Mutating a minibinder against a gluconate 2-dehydrogenase subunit 3 family protein

The surface covered by the binder was a largely hydrophobic patch of helices, bordered by a proline-containing loop and a tail ending in aspartate. It belonged to our target, a bacterial gluconate 2-dehydrogenase subunit 3 family protein, and the 68-residue binder lay across it with its second and third helices. All structures and binding outcomes here were computer predictions, not measurements.

Target sequence: MLEAQAPADRAELANETTPTVAALFQKSTDRLDPFTRDCFAYLGPFAPKPATFDLEAMKAVWQVEDAKPTVKVLVDRGLLEYVPSMDRYQMHALLVMHANSLLTD

Starting binder: DDEALASLVSKKDYQIIKNQIEEPTLTVIRAFGYSGKQAKSFIRYQRRLFDRLIRAVGRRIYRRRLAQ

The predicted pose of the binder on its target:
Amino acid sequence: MLEAQAPADRAELANETTPTVAALFQKSTDRLDPFTRDCFAYLGPFAPKPATFDLEAMKAVWQVEDAKPTVKVLVDRGLLEYVPSMDRYQMHALLVMHANSLLTD
Amino acid sequence: DDEALASLVSKKDYQIIKNQIEEPTLTVIRAFGYSGKQAKSFIRYQRRLFDRLIRAVGRRIYRRRLAQ
Repeated sequence: MLEAQAPADRAELANETTPTVAALFQKSTDRLDPFTRDCFAYLGPFAPKPATFDLEAMKAVWQVEDAKPTVKVLVDRGLLEYVPSMDRYQMHALLVMHANSLLTD
Repeated sequence: DDEALASLVSKKDYQIIKNQIEEPTLTVIRAFGYSGKQAKSFIRYQRRLFDRLIRAVGRRIYRRRLAQ
């Protein structure tokens, strides 16, 4: 008999993982070159999961002819998620918050 | 100024960005079960983020032109 998913203490894990996850996101974005970090920040105004957006949107906000190189960096770093069934992209709410914190007026 | 920066964004790009922020707003409202007040608040929040983003895109265009 298989019981999938050993349940973790979700309240305790949420408490402990939020500061750790935020520190990981900060470390990941600090290692980006300035242009790519700015591109990530520009994604903050998009709504979080389950909303999605596509390459055309990213080309428009980044003002680039080809978004794929930057998208690849962000996906490889875990800062952006590809949704294969839709051929679109999405961001976890914590990443949206982090991106908005980096976006300057 | 803020209006001058926003005006640097092409109409095509402005509309693409607007659609990609506004269209998914309904998806989030439905998924999270927002009430009428919560939905209005969320739409207003998304509009403020949209306006901020458009100015930032305009600023990127402006800075790129200065570097040429």

Every mutation was in the binder. Each candidate was built on the parent sequence, the best design up to that point, and compared with it.

1. We began with Gln20→Lys + Thr27→Tyr. Gln20 had packed against target Phe46, Phe53 and Ala57 and hydrogen-bonded to target Arg88 and the Asp54 backbone, while Thr27 rested on target Pro50. The variant was predicted to be about as good a binder as the parent sequence and was not kept. Lys20 formed a salt bridge with target Asp54 but lost the aromatic contacts and sat near the like-charged Arg88, effects that may have cancelled. Tyr27 only grazed the proline.

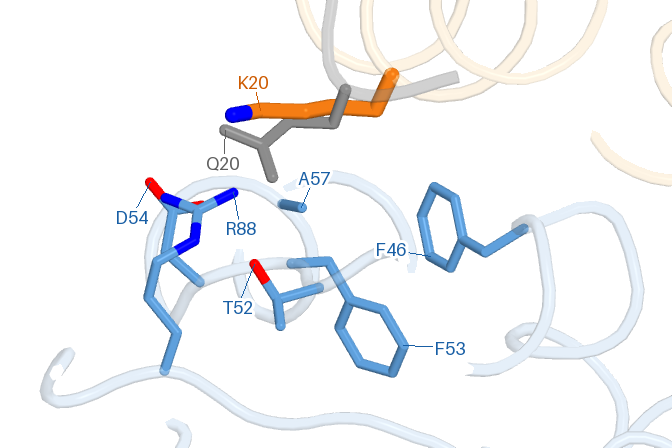
Gln20→Lys beside target Phe46, Asp54 and Arg88, with the old side chain in gray, the new one in orange and target residues in blue. Each close-up shows one of several predicted models, with close polar atoms joined by dashes; some don't hold up in repeat predictions, and the text doesn't count them.

2. Next came Leu49→Phe + Arg64→Gln, in the third helix. Leu49 had lain on target Pro45, and Arg64 had hydrogen-bonded to the backbone of target Gln63. The pair raised predicted affinity, and this candidate became the parent sequence. Phe49 reached target Asn100 as well as Pro45, while Gln64 kept the backbone bond without a charge. Broader packing may have helped, but neither mutation was tested alone.

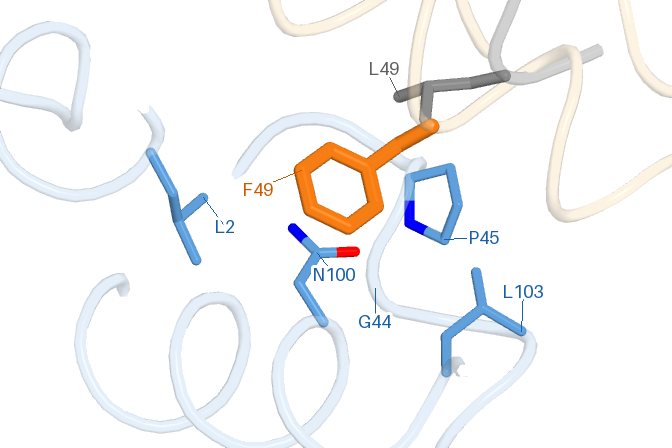
Leu49→Phe near target Pro45, Asn100 and Leu103.

3. In Ile21→Val + Phe49→Leu, the outgoing Ile21 had covered target Pro45 and Phe46, and Phe49 had spanned target Pro45 and Asn100. The variant was expected to associate less readily than the parent sequence and was dropped. Val21 retained only Phe46 and Leu49 only Pro45, and binder Gln20 lost its bonds to target Asp54. Thinner packing around the proline was a plausible cause.

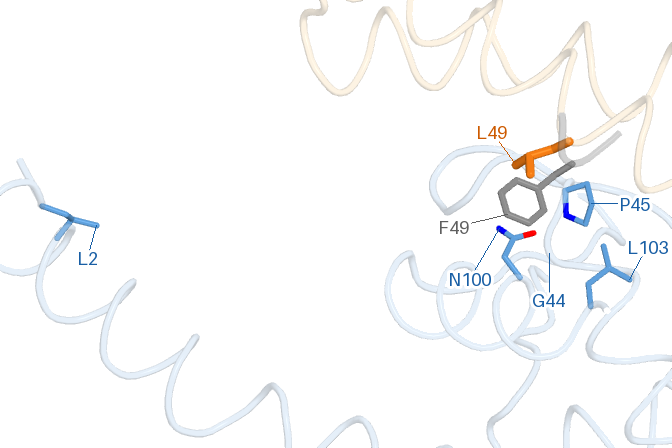
Phe49→Leu with target Gly44, Pro45 and Asn100.

4. The following candidate carried Asp13→Pro + Ile21→Val. Asp13 had touched target Ala60 and hydrogen-bonded to target Gln63, and Ile21 had packed as before. With these included, the binder was predicted to fall far short of the parent sequence, which stayed in place. Both new residues made only glancing contact. Proline could not form the side-chain bond and may have distorted the helix, although the shorter valine could have shared the blame.

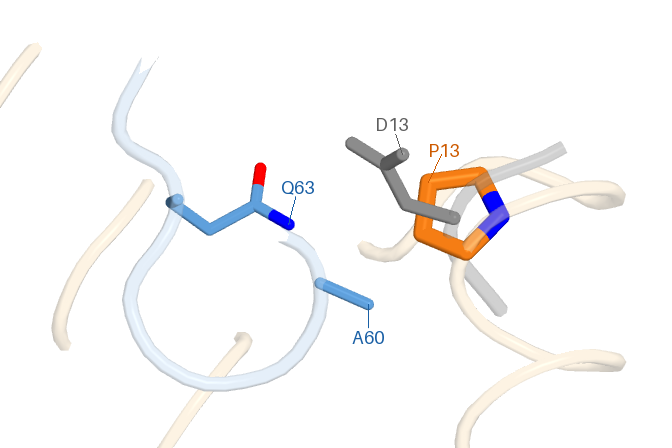
Asp13→Pro opposite target Ala60 and Gln63.

5. We then came to Ile16→Val + Phe50→Tyr. Ile16 had packed on target Ala60, while Phe50 merely brushed target Pro45. In our computational screen, the pair weakened binding and was set aside. Both replacements kept those same contacts, so the cause was unclear, though binder Gln20 lost its bonds to target Asp54 and binder Pro24 left target Ala51.

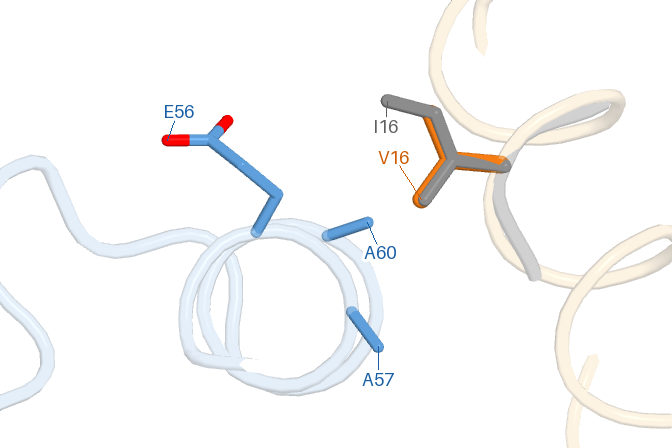
Ile16→Val beside target Glu56, Ala57 and Ala60.

6. Before Val28→Ser + Tyr45→Leu, Val28 had skimmed target Ala47, Pro48 and Ala51, and Tyr45 had hydrogen-bonded to target Asn100. This variant was a worse binder than the parent sequence in the prediction and went no further. Neither new residue held a steady contact, and binder Pro24, Ala31 and Phe32 lost their packing on the target loop. Leucine had no hydroxyl for the bond, and serine probably offered the loop too little hydrophobic surface.

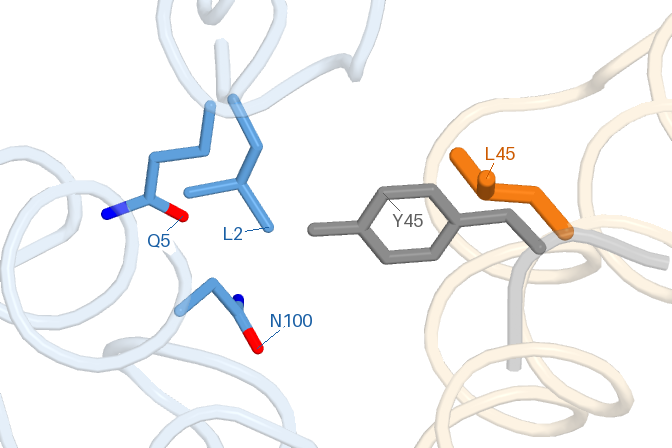
Tyr45→Leu near target Leu2, Gln5 and Asn100.

7. Asp1→Ser + Pro24→Gly replaced a terminal residue with no steady target contact and a second-helix proline that packed on target Ala51. It seemed from the modelling that this left affinity higher, and the candidate became the parent sequence. Ser1 stayed uninvolved and Gly24 touched the target only lightly. Nearby, however, binder Ile16 gained target Glu56, Thr27 gained target Pro50, and Gln20 switched its bonding from target Asp54 to the Thr52 backbone. Removing the proline ring may have let the helix settle better, though Ser1 could also have contributed.

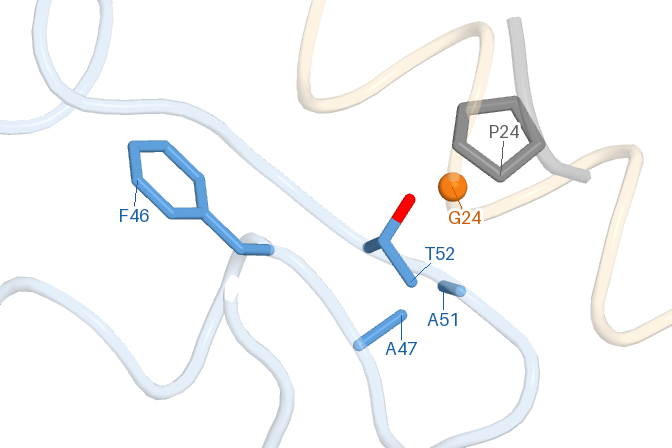
Pro24→Gly facing target Phe46, Ala47 and Ala51.

8. Arg52→Gln + Arg59→Gln lay by the target's tail. Arg52 had packed on target Leu103, bonded to its backbone and formed a salt bridge with Asp105, while Arg59 only grazed the tail. The variant was expected to associate about as readily as the parent sequence, which was retained. Gln52 kept just the packing, Gln59 made no steady contact, and binder Arg55 also lost its bridge to target Asp105. These charge pairs probably added little, or were offset by new tail packing from binder Phe49 and Leu53.

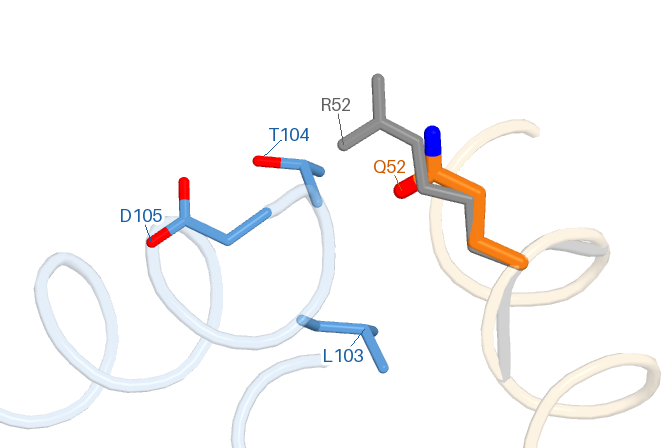
Arg52→Gln alongside target Leu103, Thr104 and Asp105.

9. Then came Ile21→Phe + Gly24→Ile. Ile21 had packed on target Pro45 and Phe46, and Gly24 had sat lightly against target Phe46, Ala47 and Ala51. With both included, the binder was predicted to underperform the parent sequence, and they were discarded. Phe21 kept both partners and Ile24 packed on all three, but binder Ile16, Thr27 and Val28 each lost a contact. The added bulk may have propped the helix away from the target.

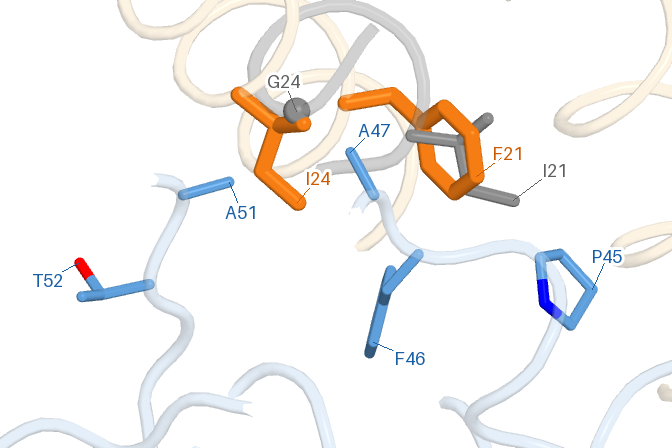
Ile21→Phe + Gly24→Ile with target Pro45, Phe46, Ala47 and Ala51.

10. In Ile17→Val + Phe32→Met, Ile17 had covered target Ala60 and Val61, while Phe32 had only brushed target Gln5 and Lys49. Our screen predicted essentially unchanged binding, so the parent sequence stood. Val17 held on to Val61 alone, and Met32 had no steady partner. A new salt bridge from binder Glu23 to target Arg88 may have helped offset the lost packing.

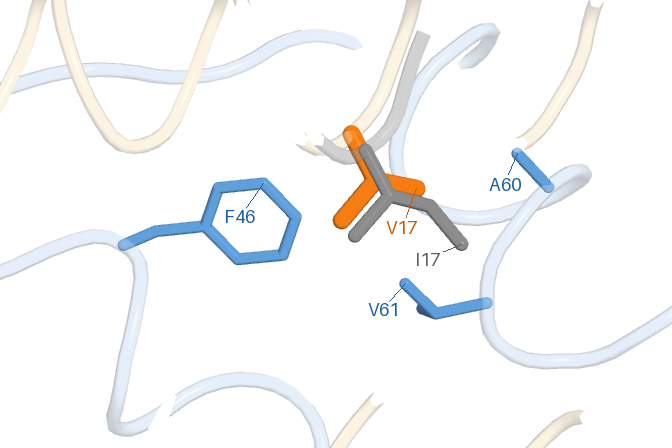
Ile17→Val near target Phe46, Ala60 and Val61.

11. Asp13→Gln + Ala31→Phe altered both ends of the second helix's contact face. Asp13 had touched target Ala60 and bonded to Gln63, and Ala31 had rested on target Pro50. The variant was predicted to bind about as well as the parent sequence and was not adopted. Both replacements reproduced those contacts, suggesting that position 13 could do without a charge and that position 31 had room to spare.

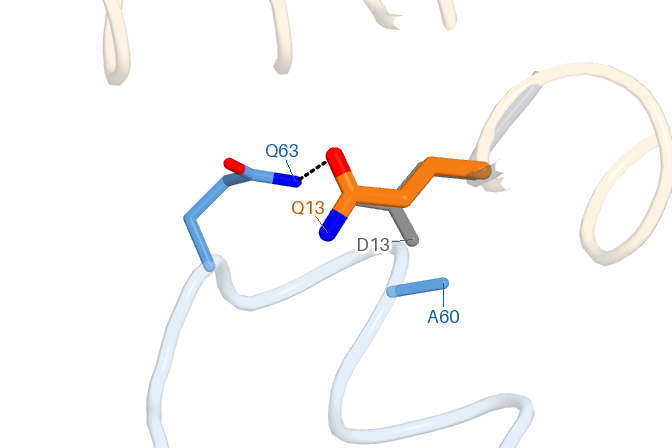
Asp13→Gln next to target Ala60 and Gln63.

12. We moved on to Ser35→Tyr + Gln46→Lys. Ser35, in a loop, had no steady target contact, while Gln46 had hydrogen-bonded to the backbone of target Pro45. The pair left computed affinity far lower and was rejected. Tyr35 found no partner, and Lys46 bonded to the backbones of target Pro45 and Phe46, which did not explain the drop. Distant contacts of binder Ile16, Arg60 and Gln64 vanished, so a poorly accommodated charge or an altered loop may have shifted the whole binder.

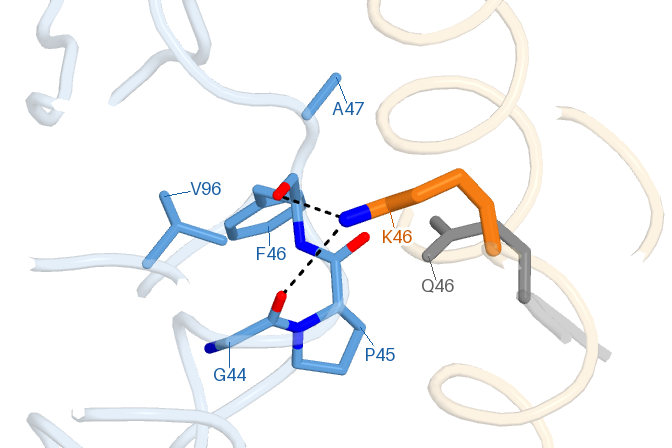
Gln46→Lys beside target Gly44, Pro45 and Phe46.

13. With Tyr34→Leu + Gln38→Arg, the outgoing Tyr34 had packed on target Gln5, and Gln38 had no steady partner. The variant was predicted to associate about as readily as the parent sequence and was left behind. Neither replacement engaged the target steadily, so the Gln5 contact appeared dispensable.

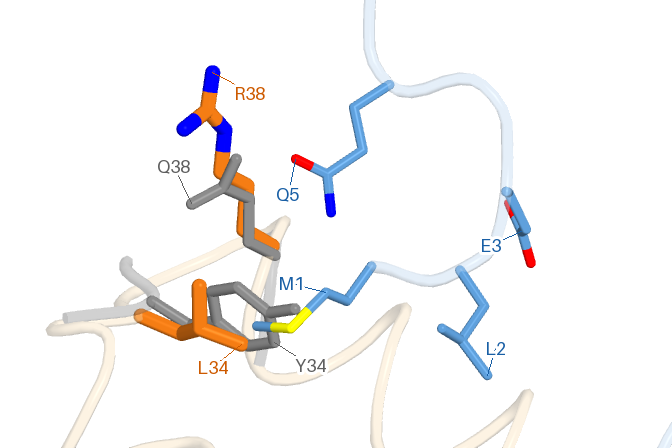
Tyr34→Leu + Gln38→Arg near target Met1, Leu2, Glu3 and Gln5.

14. Phe32→Tyr + Gln38→Glu revisited one residue that skimmed target Gln5 and Lys49 and another with no steady contact. With these included, the binder was expected to track the parent sequence closely, and they were not kept. Tyr32 only grazed the target loop and Ala93, and Glu38 stayed unengaged. Position 38 had now tolerated both charges, probably because it lay outside the interface.

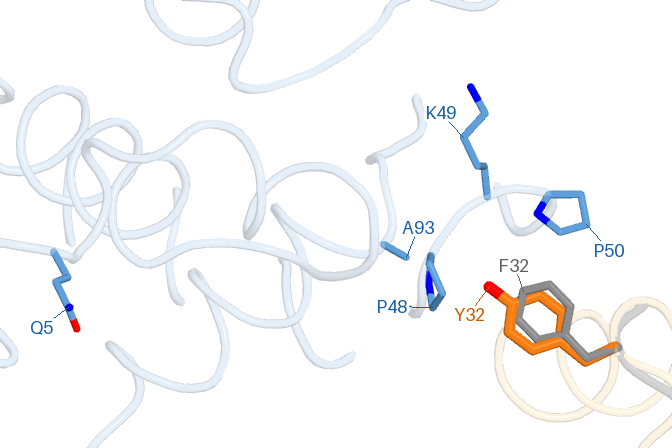
Phe32→Tyr with target Gln5, Pro48, Lys49, Pro50 and Ala93.

15. In Phe49→Leu + Arg55→Trp, Phe49 had packed on target Pro45 and Asn100, and Arg55 had formed a salt bridge with target Asp105. The screen predicted much the same binding, and the parent sequence stayed. Trp55 made no steady contact, but this time Leu49 reached both Pro45 and Asn100. The ring was apparently not essential, which cast suspicion on Val21 in candidate 3, though the parent sequence had changed since then.

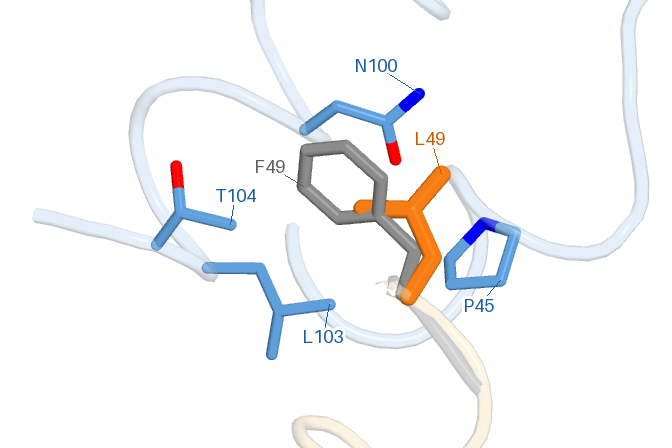
Phe49→Leu among target Pro45, Asn100, Leu103 and Thr104.

16. Ala31→Gln + Leu53→Ala changed one residue resting on target Pro50 and another nestled among target Tyr42, Pro45 and Val61. The variant was predicted to be a worse binder than the parent sequence and was dropped. Gln31 still met Pro50, but Ala53 kept only Pro45. Since position 31 had already accepted a large residue, a gap in the hydrophobic patch was the likelier cause.

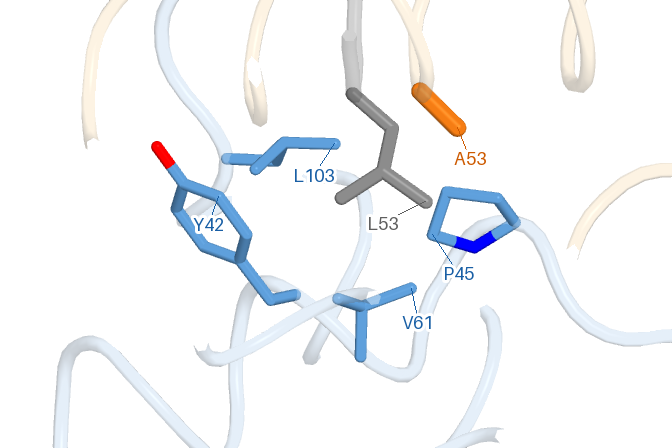
Leu53→Ala against target Tyr42, Pro45 and Val61.

The best design overall was candidate 7, carrying Asp1→Ser + Pro24→Gly + Leu49→Phe + Arg64→Gln. It had a confidently modelled interface and was predicted to bind far better than the starting binder.

Final binder: SDEALASLVSKKDYQIIKNQIEEGTLTVIRAFGYSGKQAKSFIRYQRRFFDRLIRAVGRRIYRQRLAQ

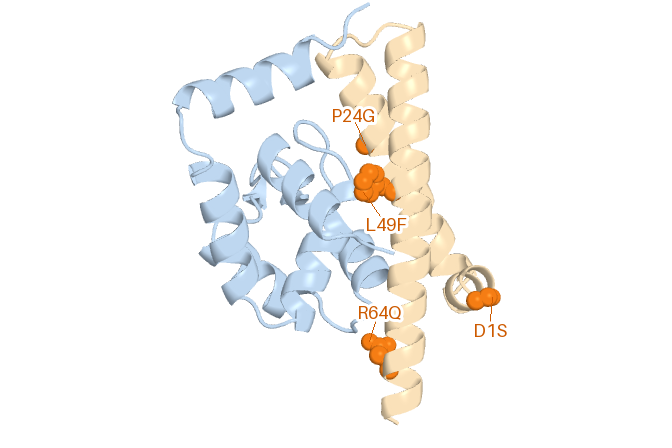
The final complex, with the target in pale blue, the binder in pale orange and side chains that differ from the start as orange spheres.

So what did this target want? With mutations always paired, the lessons were inferences. The predictions favored hydrophobic cover over target Tyr42, Pro45, Phe46, Ala60 and Val61, supplied by binder Ile16, Ile21, Leu53 and Val57, with isoleucine or valine at 17 and phenylalanine or leucine at 49. They favored glycine at binder position 24, with Thr27 and Val28 against the target loop. Around this core, the preferred designs had hydrogen-bonding side chains at binder positions 13, 20, 46, 60 and 64, notably Gln46 against the target backbone. Binder positions 31, 32, 34 and 38 were tolerant, and salt bridges to target Asp105 looked optional.

The predictions argued against shrinking binder Ile16, Ile21 or Leu53, adding bulk at 21 and 24 together, or giving up Val28 and Tyr45 together. Above all, they disfavored Pro13 combined with Val21, and Tyr35 combined with Lys46.